# A nanobody against 3-oxoacyl-[acyl-carrier protein] reductase

The target, 3-oxoacyl-[acyl-carrier protein] reductase from Bacillaceae: MVDHTEEEWEQMIKGNLDAVFHLLKLTVPAMRSQQFGRIVNYGFQSANTAAGWINRAAFSAAKVGLVSLTKSIAYEEAEHGITANMVCPGDIIGEMKEATILESRKKHDPYTPIGRSGTGEDIARMVLFFCENKSDMITGTVVDVNGGLDVIHQQRK

The starting nanobody, numbered sequentially rather than by an antibody scheme: QVQLVESGGGSVQAGGSLRLSCAASGSIFRILVMGWYRQAPGKQRELVAAIFLADVTQYADFVKGRFTISRDNAKNTVYLQMNSLKPEDTAVYYCKAFLLTREDIDGINYYWGQGTQVTVSS

All structures and binding outcomes here were predicted by computation, and none was measured in the laboratory.

## CDR2 and the target backbone

Round 1 combined V56→P and Q58→E in the binder, and predicted binding was weaker than for the starting design. Q58 had formed a hydrogen bond to the backbone of target L26, whereas glutamate only grazed L26 and A30. Neither valine nor proline at 56 held a steady contact. The lost bond was a plausible cause, though proline may have contributed, and both mutations were dropped.

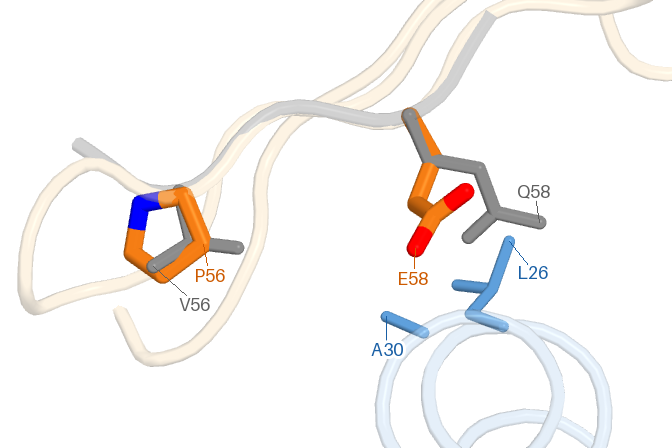
Q58→E and V56→P near target L26 and A30, with the old binder laid onto the new pose, old side chains gray, new ones orange and target residues blue. These views use one predicted model apiece and draw its polar contacts as dashes; a bond that most other predictions lack is treated as absent in the text.

In round 2, Q58→Y alone gave a predicted loss. The ring lay against target P29 and A30, and binder V33 and F98 gained contacts with target L23 and L26, respectively. This extra packing apparently did not repay the missing backbone hydrogen bond, so Q58 stayed.

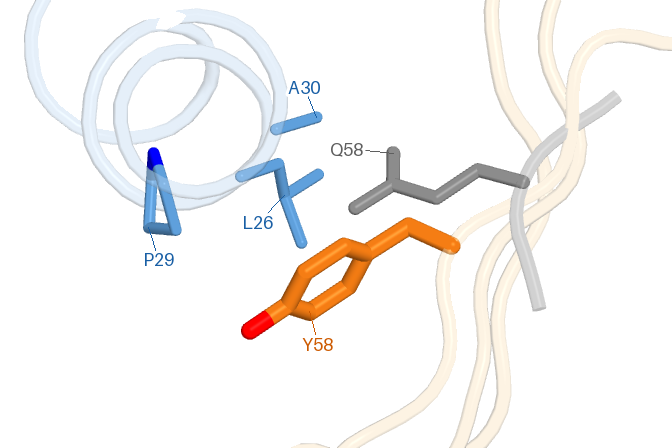
Q58→Y with target L26, P29 and A30.

## CDR3 and the surface around target H22

Round 3 tried Y110→P, and the modelled interface deteriorated sharply. Tyrosine had rested on target K14, A19 and H22 and formed a hydrogen bond to H22. Proline has neither that reach nor a polar group, and it constrains the backbone. The variant could not be placed reliably on the target.

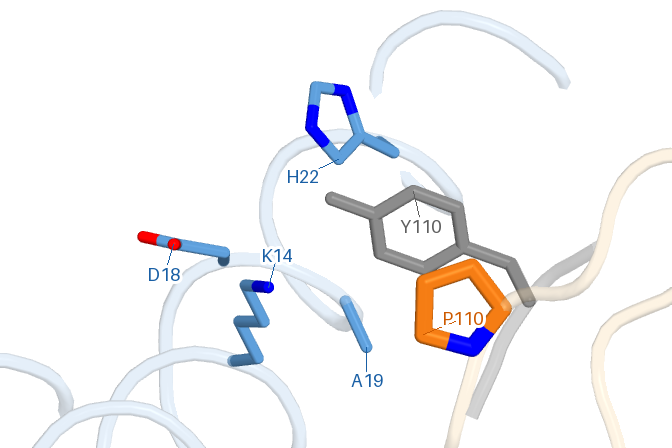
Y110→P with target K14, D18, A19 and H22.

Y110→D, in round 4, was far inferior by the score and also left the binding geometry uncertain. Aspartate can accept hydrogen bonds, but it may have been too short to engage target H22 while covering A19.

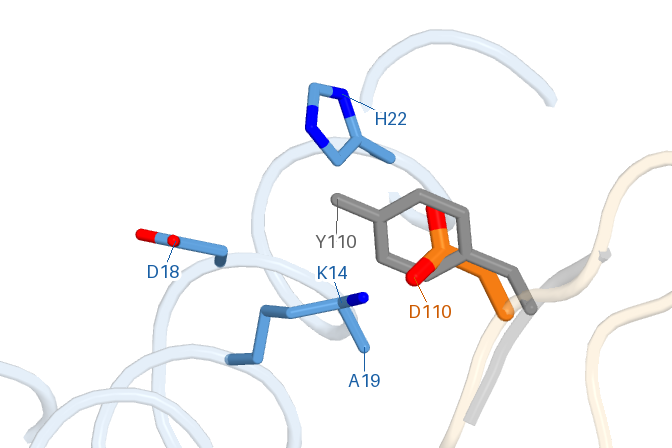
Y110→D with target K14, D18, A19 and H22.

Round 5 paired V33→E in CDR1 with D106→P in CDR3, for a large predicted loss. Binder V33 had only brushed target L23 and L26, and binder D106 had sat at the edge of target N16 and R56. No trustworthy complex emerged. A charge beside the leucines or a stiffened loop could each have been responsible.

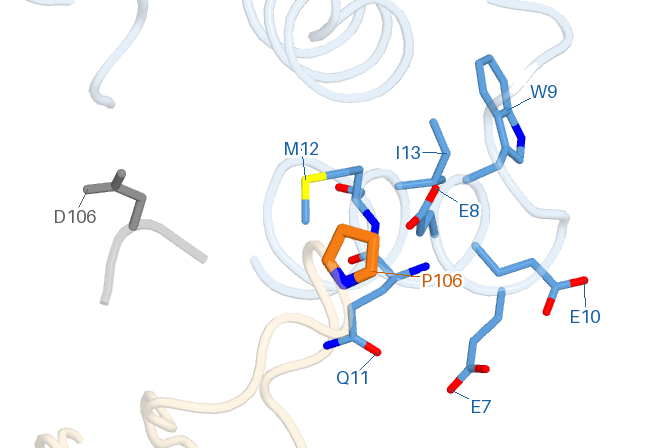
D106→P, with the variant laid onto the earlier design's pose, beside target residues E7 to I13.

With F98→H and G107→N in round 6, predicted binding was much weaker. Binder F98 had packed against target H22 and L23, while G107 lay lightly against G15 and N16. The mutations made a hydrophobic contact more polar and added bulk close to the target helix, but their effects could not be separated, and the new contacts were uncertain.

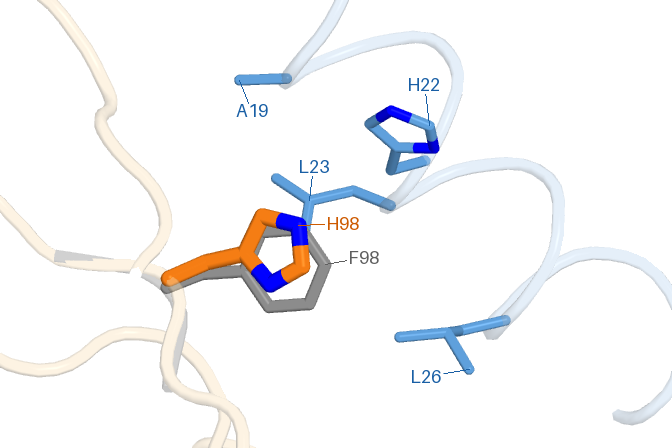
F98→H with target A19, H22, L23 and L26.

Round 7 brought I108→Q together with Y110→G, and the result was far inferior by the score, with no dependable placement. Binder I108 had covered target A19 and L23 and made a main-chain hydrogen bond with the backbone of G15. Making it polar while also removing the tyrosine ring probably stripped away too much nonpolar packing.

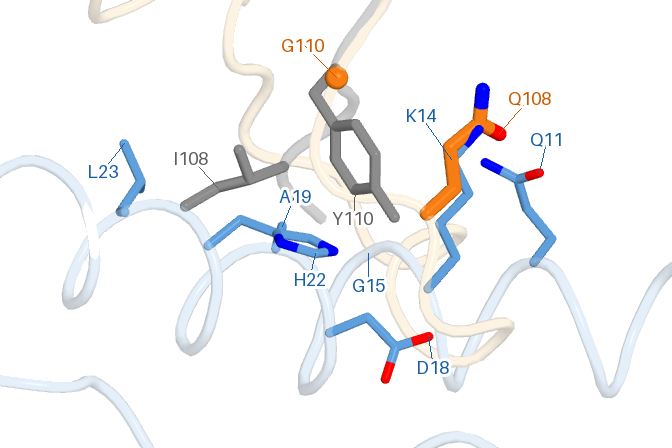
Y110→G and I108→Q, with the variant laid onto the earlier design's pose, beside target Q11, K14, G15, D18, A19, H22 and L23.

Y110→W followed in round 8 and produced a large predicted loss, again without a reliable complex. Aromatic character alone was evidently not enough. The larger indole may have fitted poorly over target A19, or presented its polar group badly to H22.

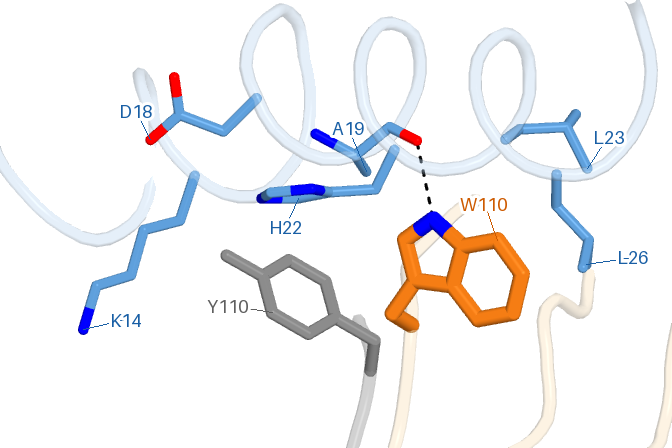
Y110→W with target K14, D18, A19, H22, L23 and L26.

In round 9, F52→I and Y110→M were introduced together, and the modelled interface deteriorated severely. Binder F52, in CDR2, had covered target L26 and T27, and methionine was a poor candidate to replace the tyrosine's hydrogen bond to H22. With two contact sites altered and the pose unresolved, neither mutation could be singled out.

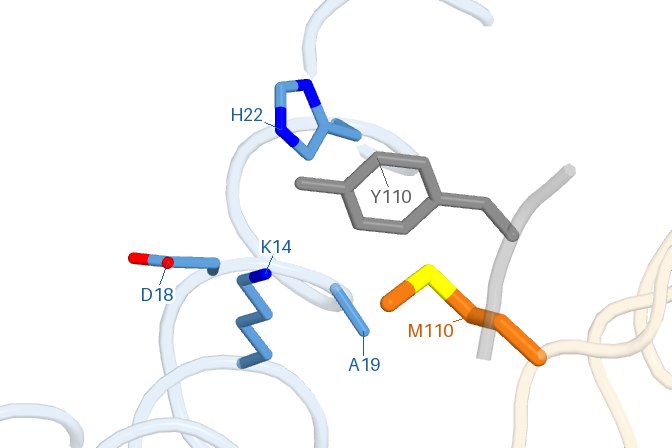
Y110→M with target K14, D18, A19 and H22.

Round 10 combined V33→L with Y110→E, and predicted binding was essentially unchanged. Glutamate gave up the packing on target K14 but kept contact with A19 and H22, including the hydrogen bond to H22, perhaps because it reaches farther than aspartate. Leucine settled against target L23 and L26, which valine had only skimmed, and binder F98 also reached L26. These gains may have offset a cost at 110, but neither mutation was tested alone. The starting sequence remained the best design so far.

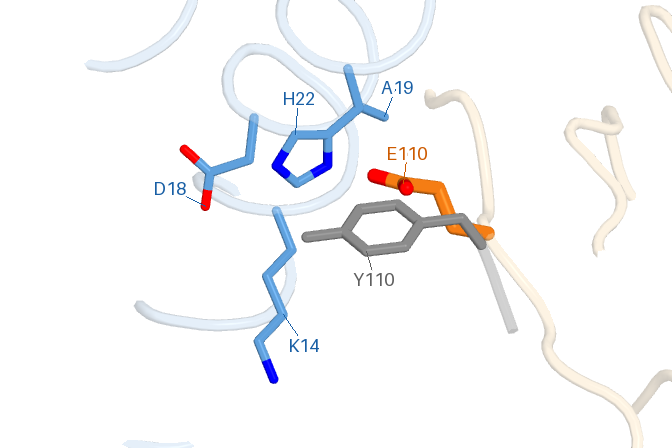
Y110→E with target K14, D18, A19 and H22.

G107→V, in round 11, was inferior by the score. Valine pressed against target G15 more than glycine had, but the hydrogen bonds from binder I108 to G15 and from binder Y110 to H22 disappeared. The branched side chain probably displaced the loop, trading neighbouring bonds for a local contact.

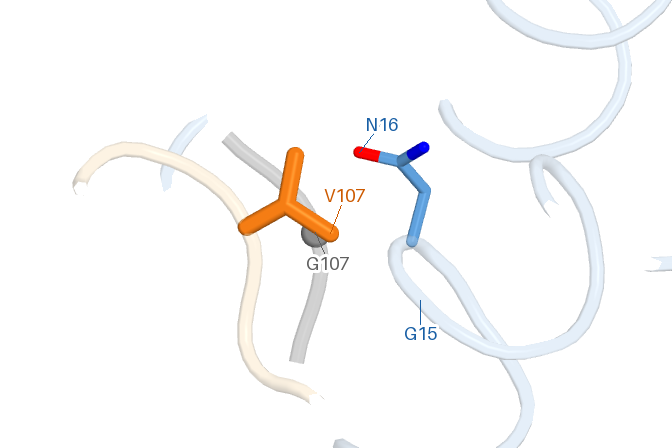
G107→V with target G15 and N16.

## The patch around target L23 and L26

Round 12 tested F52→L, and predicted binding weakened. Leucine still met target T27 but no longer covered L26. Farther away, binder I108 lost its packing on target L23 and binder Y110 its hydrogen bond to H22, although V33 gained contact with L23. The broad phenyl ring seemed to help seat the whole nanobody.

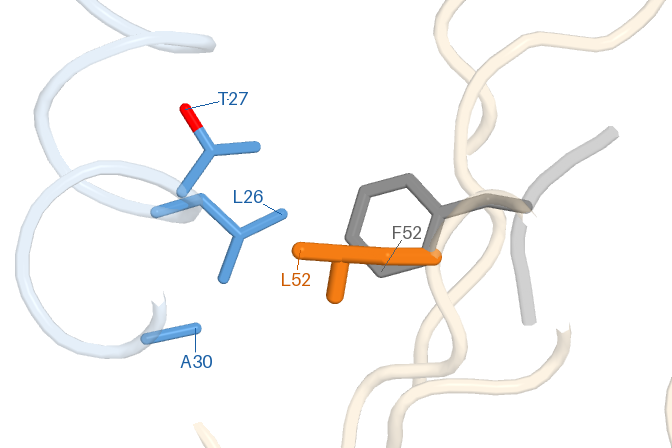
F52→L with target L26, T27 and A30.

The modelled interface also deteriorated with Q58→F in round 13. Phenylalanine leaned on target A30, but its side chain could not form a hydrogen bond to the L26 backbone. As with tyrosine, ring packing appeared to be a poor exchange for that bond.

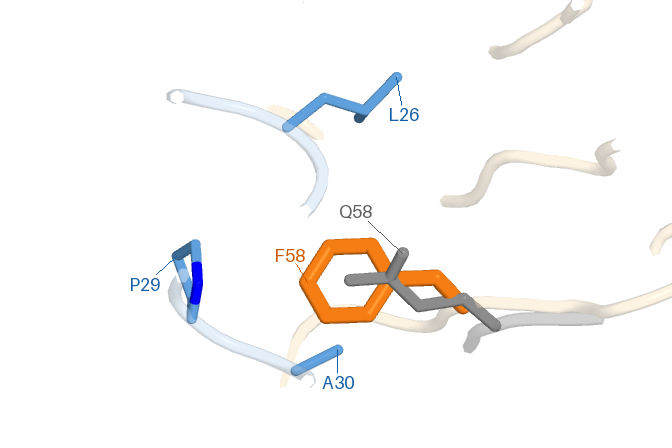
Q58→F with target L26, P29 and A30.

F98→L, in round 14, brought a large predicted loss, and the variant had no credible placement. Because leucine is also hydrophobic, the result suggested that the size and flat shape of phenylalanine mattered against target H22 and L23. The starting sequence was still the best design so far.

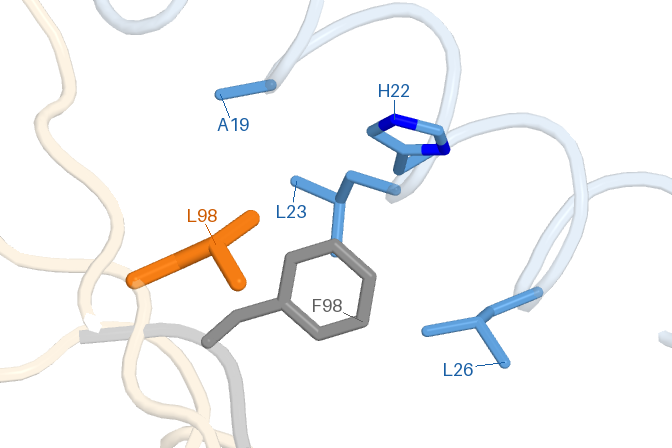
F98→L with target A19, H22, L23 and L26.

## The rim of the interface

Round 15 joined Q58→N with N109→D, and predicted binding was stronger. Asparagine, a shorter amide, preserved the hydrogen bond to the target L26 backbone. Binder N109 had been hydrogen-bonded to target Q11, whereas aspartate had no steady partner. Elsewhere, binder D106 formed a salt bridge with target R56 and packed against F59.

Those new contacts may have outweighed the drawbacks, which included binder I108 leaving target L23 and binder E103 approaching the like charge of target E98. Neither mutation could be credited alone, and both were carried forward in the new best design so far.

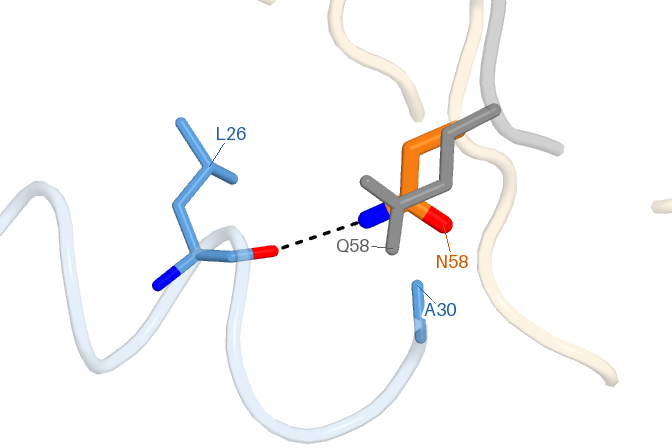
Q58→N with target L26 and A30.

Round 16 added K96→R to that design and gave a further predicted gain, so it was kept. Lysine had made only glancing contact with target H22, while arginine packed against it. The flat guanidinium group retained the positive charge and probably offered the histidine ring a broader surface.

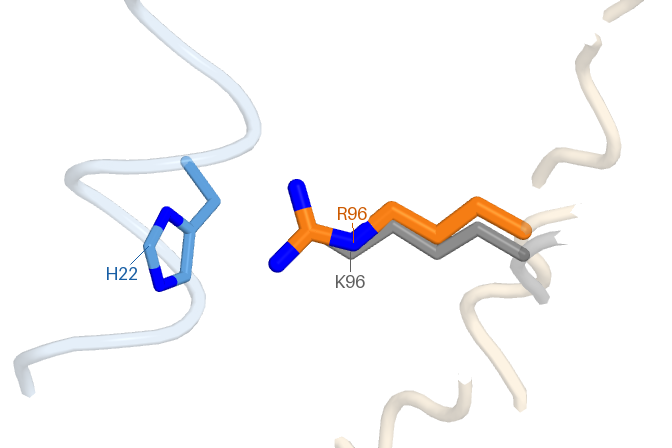
K96→R with target H22.

## The complete interface

The best design overall carried Q58→N, K96→R and N109→D. It was far superior to the start by the score, and its interface was predicted with confidence.

Its sequence: QVQLVESGGGSVQAGGSLRLSCAASGSIFRILVMGWYRQAPGKQRELVAAIFLADVTNYADFVKGRFTISRDNAKNTVYLQMNSLKPEDTAVYYCRAFLLTREDIDGIDYYWGQGTQVTVSS

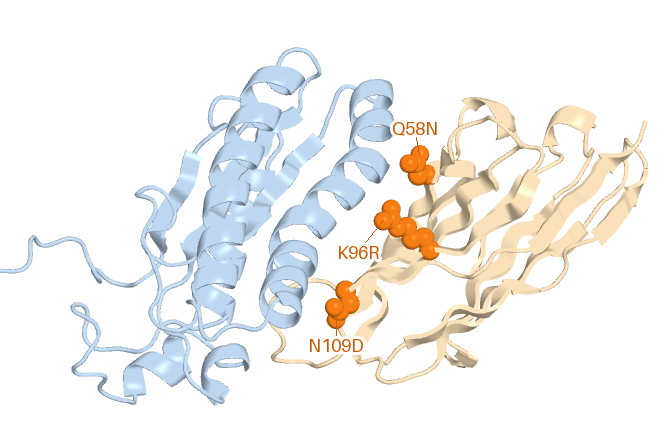
The whole final complex, with the target pale blue, the binder pale orange and the side chains that differ from the start as orange spheres.

The predictions favored a binder that covered the target's helical surface from K14 to T27. Target L26 was met by hydrophobic side chains from framework L47 and from A50 and F52 in CDR2, and its backbone by an amide at binder position 58. Target H22 was surrounded by binder R96, F98 and Y110. Phenylalanine was preferred to leucine at both 52 and 98. Position 110 appeared to need a side chain that could both pack and form a hydrogen bond to H22, as tyrosine did, and as glutamate did in the company of L33.

Along CDR3, the models favored glycine at 107 and retained isoleucine at 108, whose backbones bonded to target N16 and G15, respectively. The acidic binder D106 complemented target R56. The predictions argued against aromatic rings at 58, a branched side chain at 107, and proline, aspartate or tryptophan at 110. Added packing tended to be unfavorable when it came at the expense of the hydrogen bonds to target G15, H22 or L26.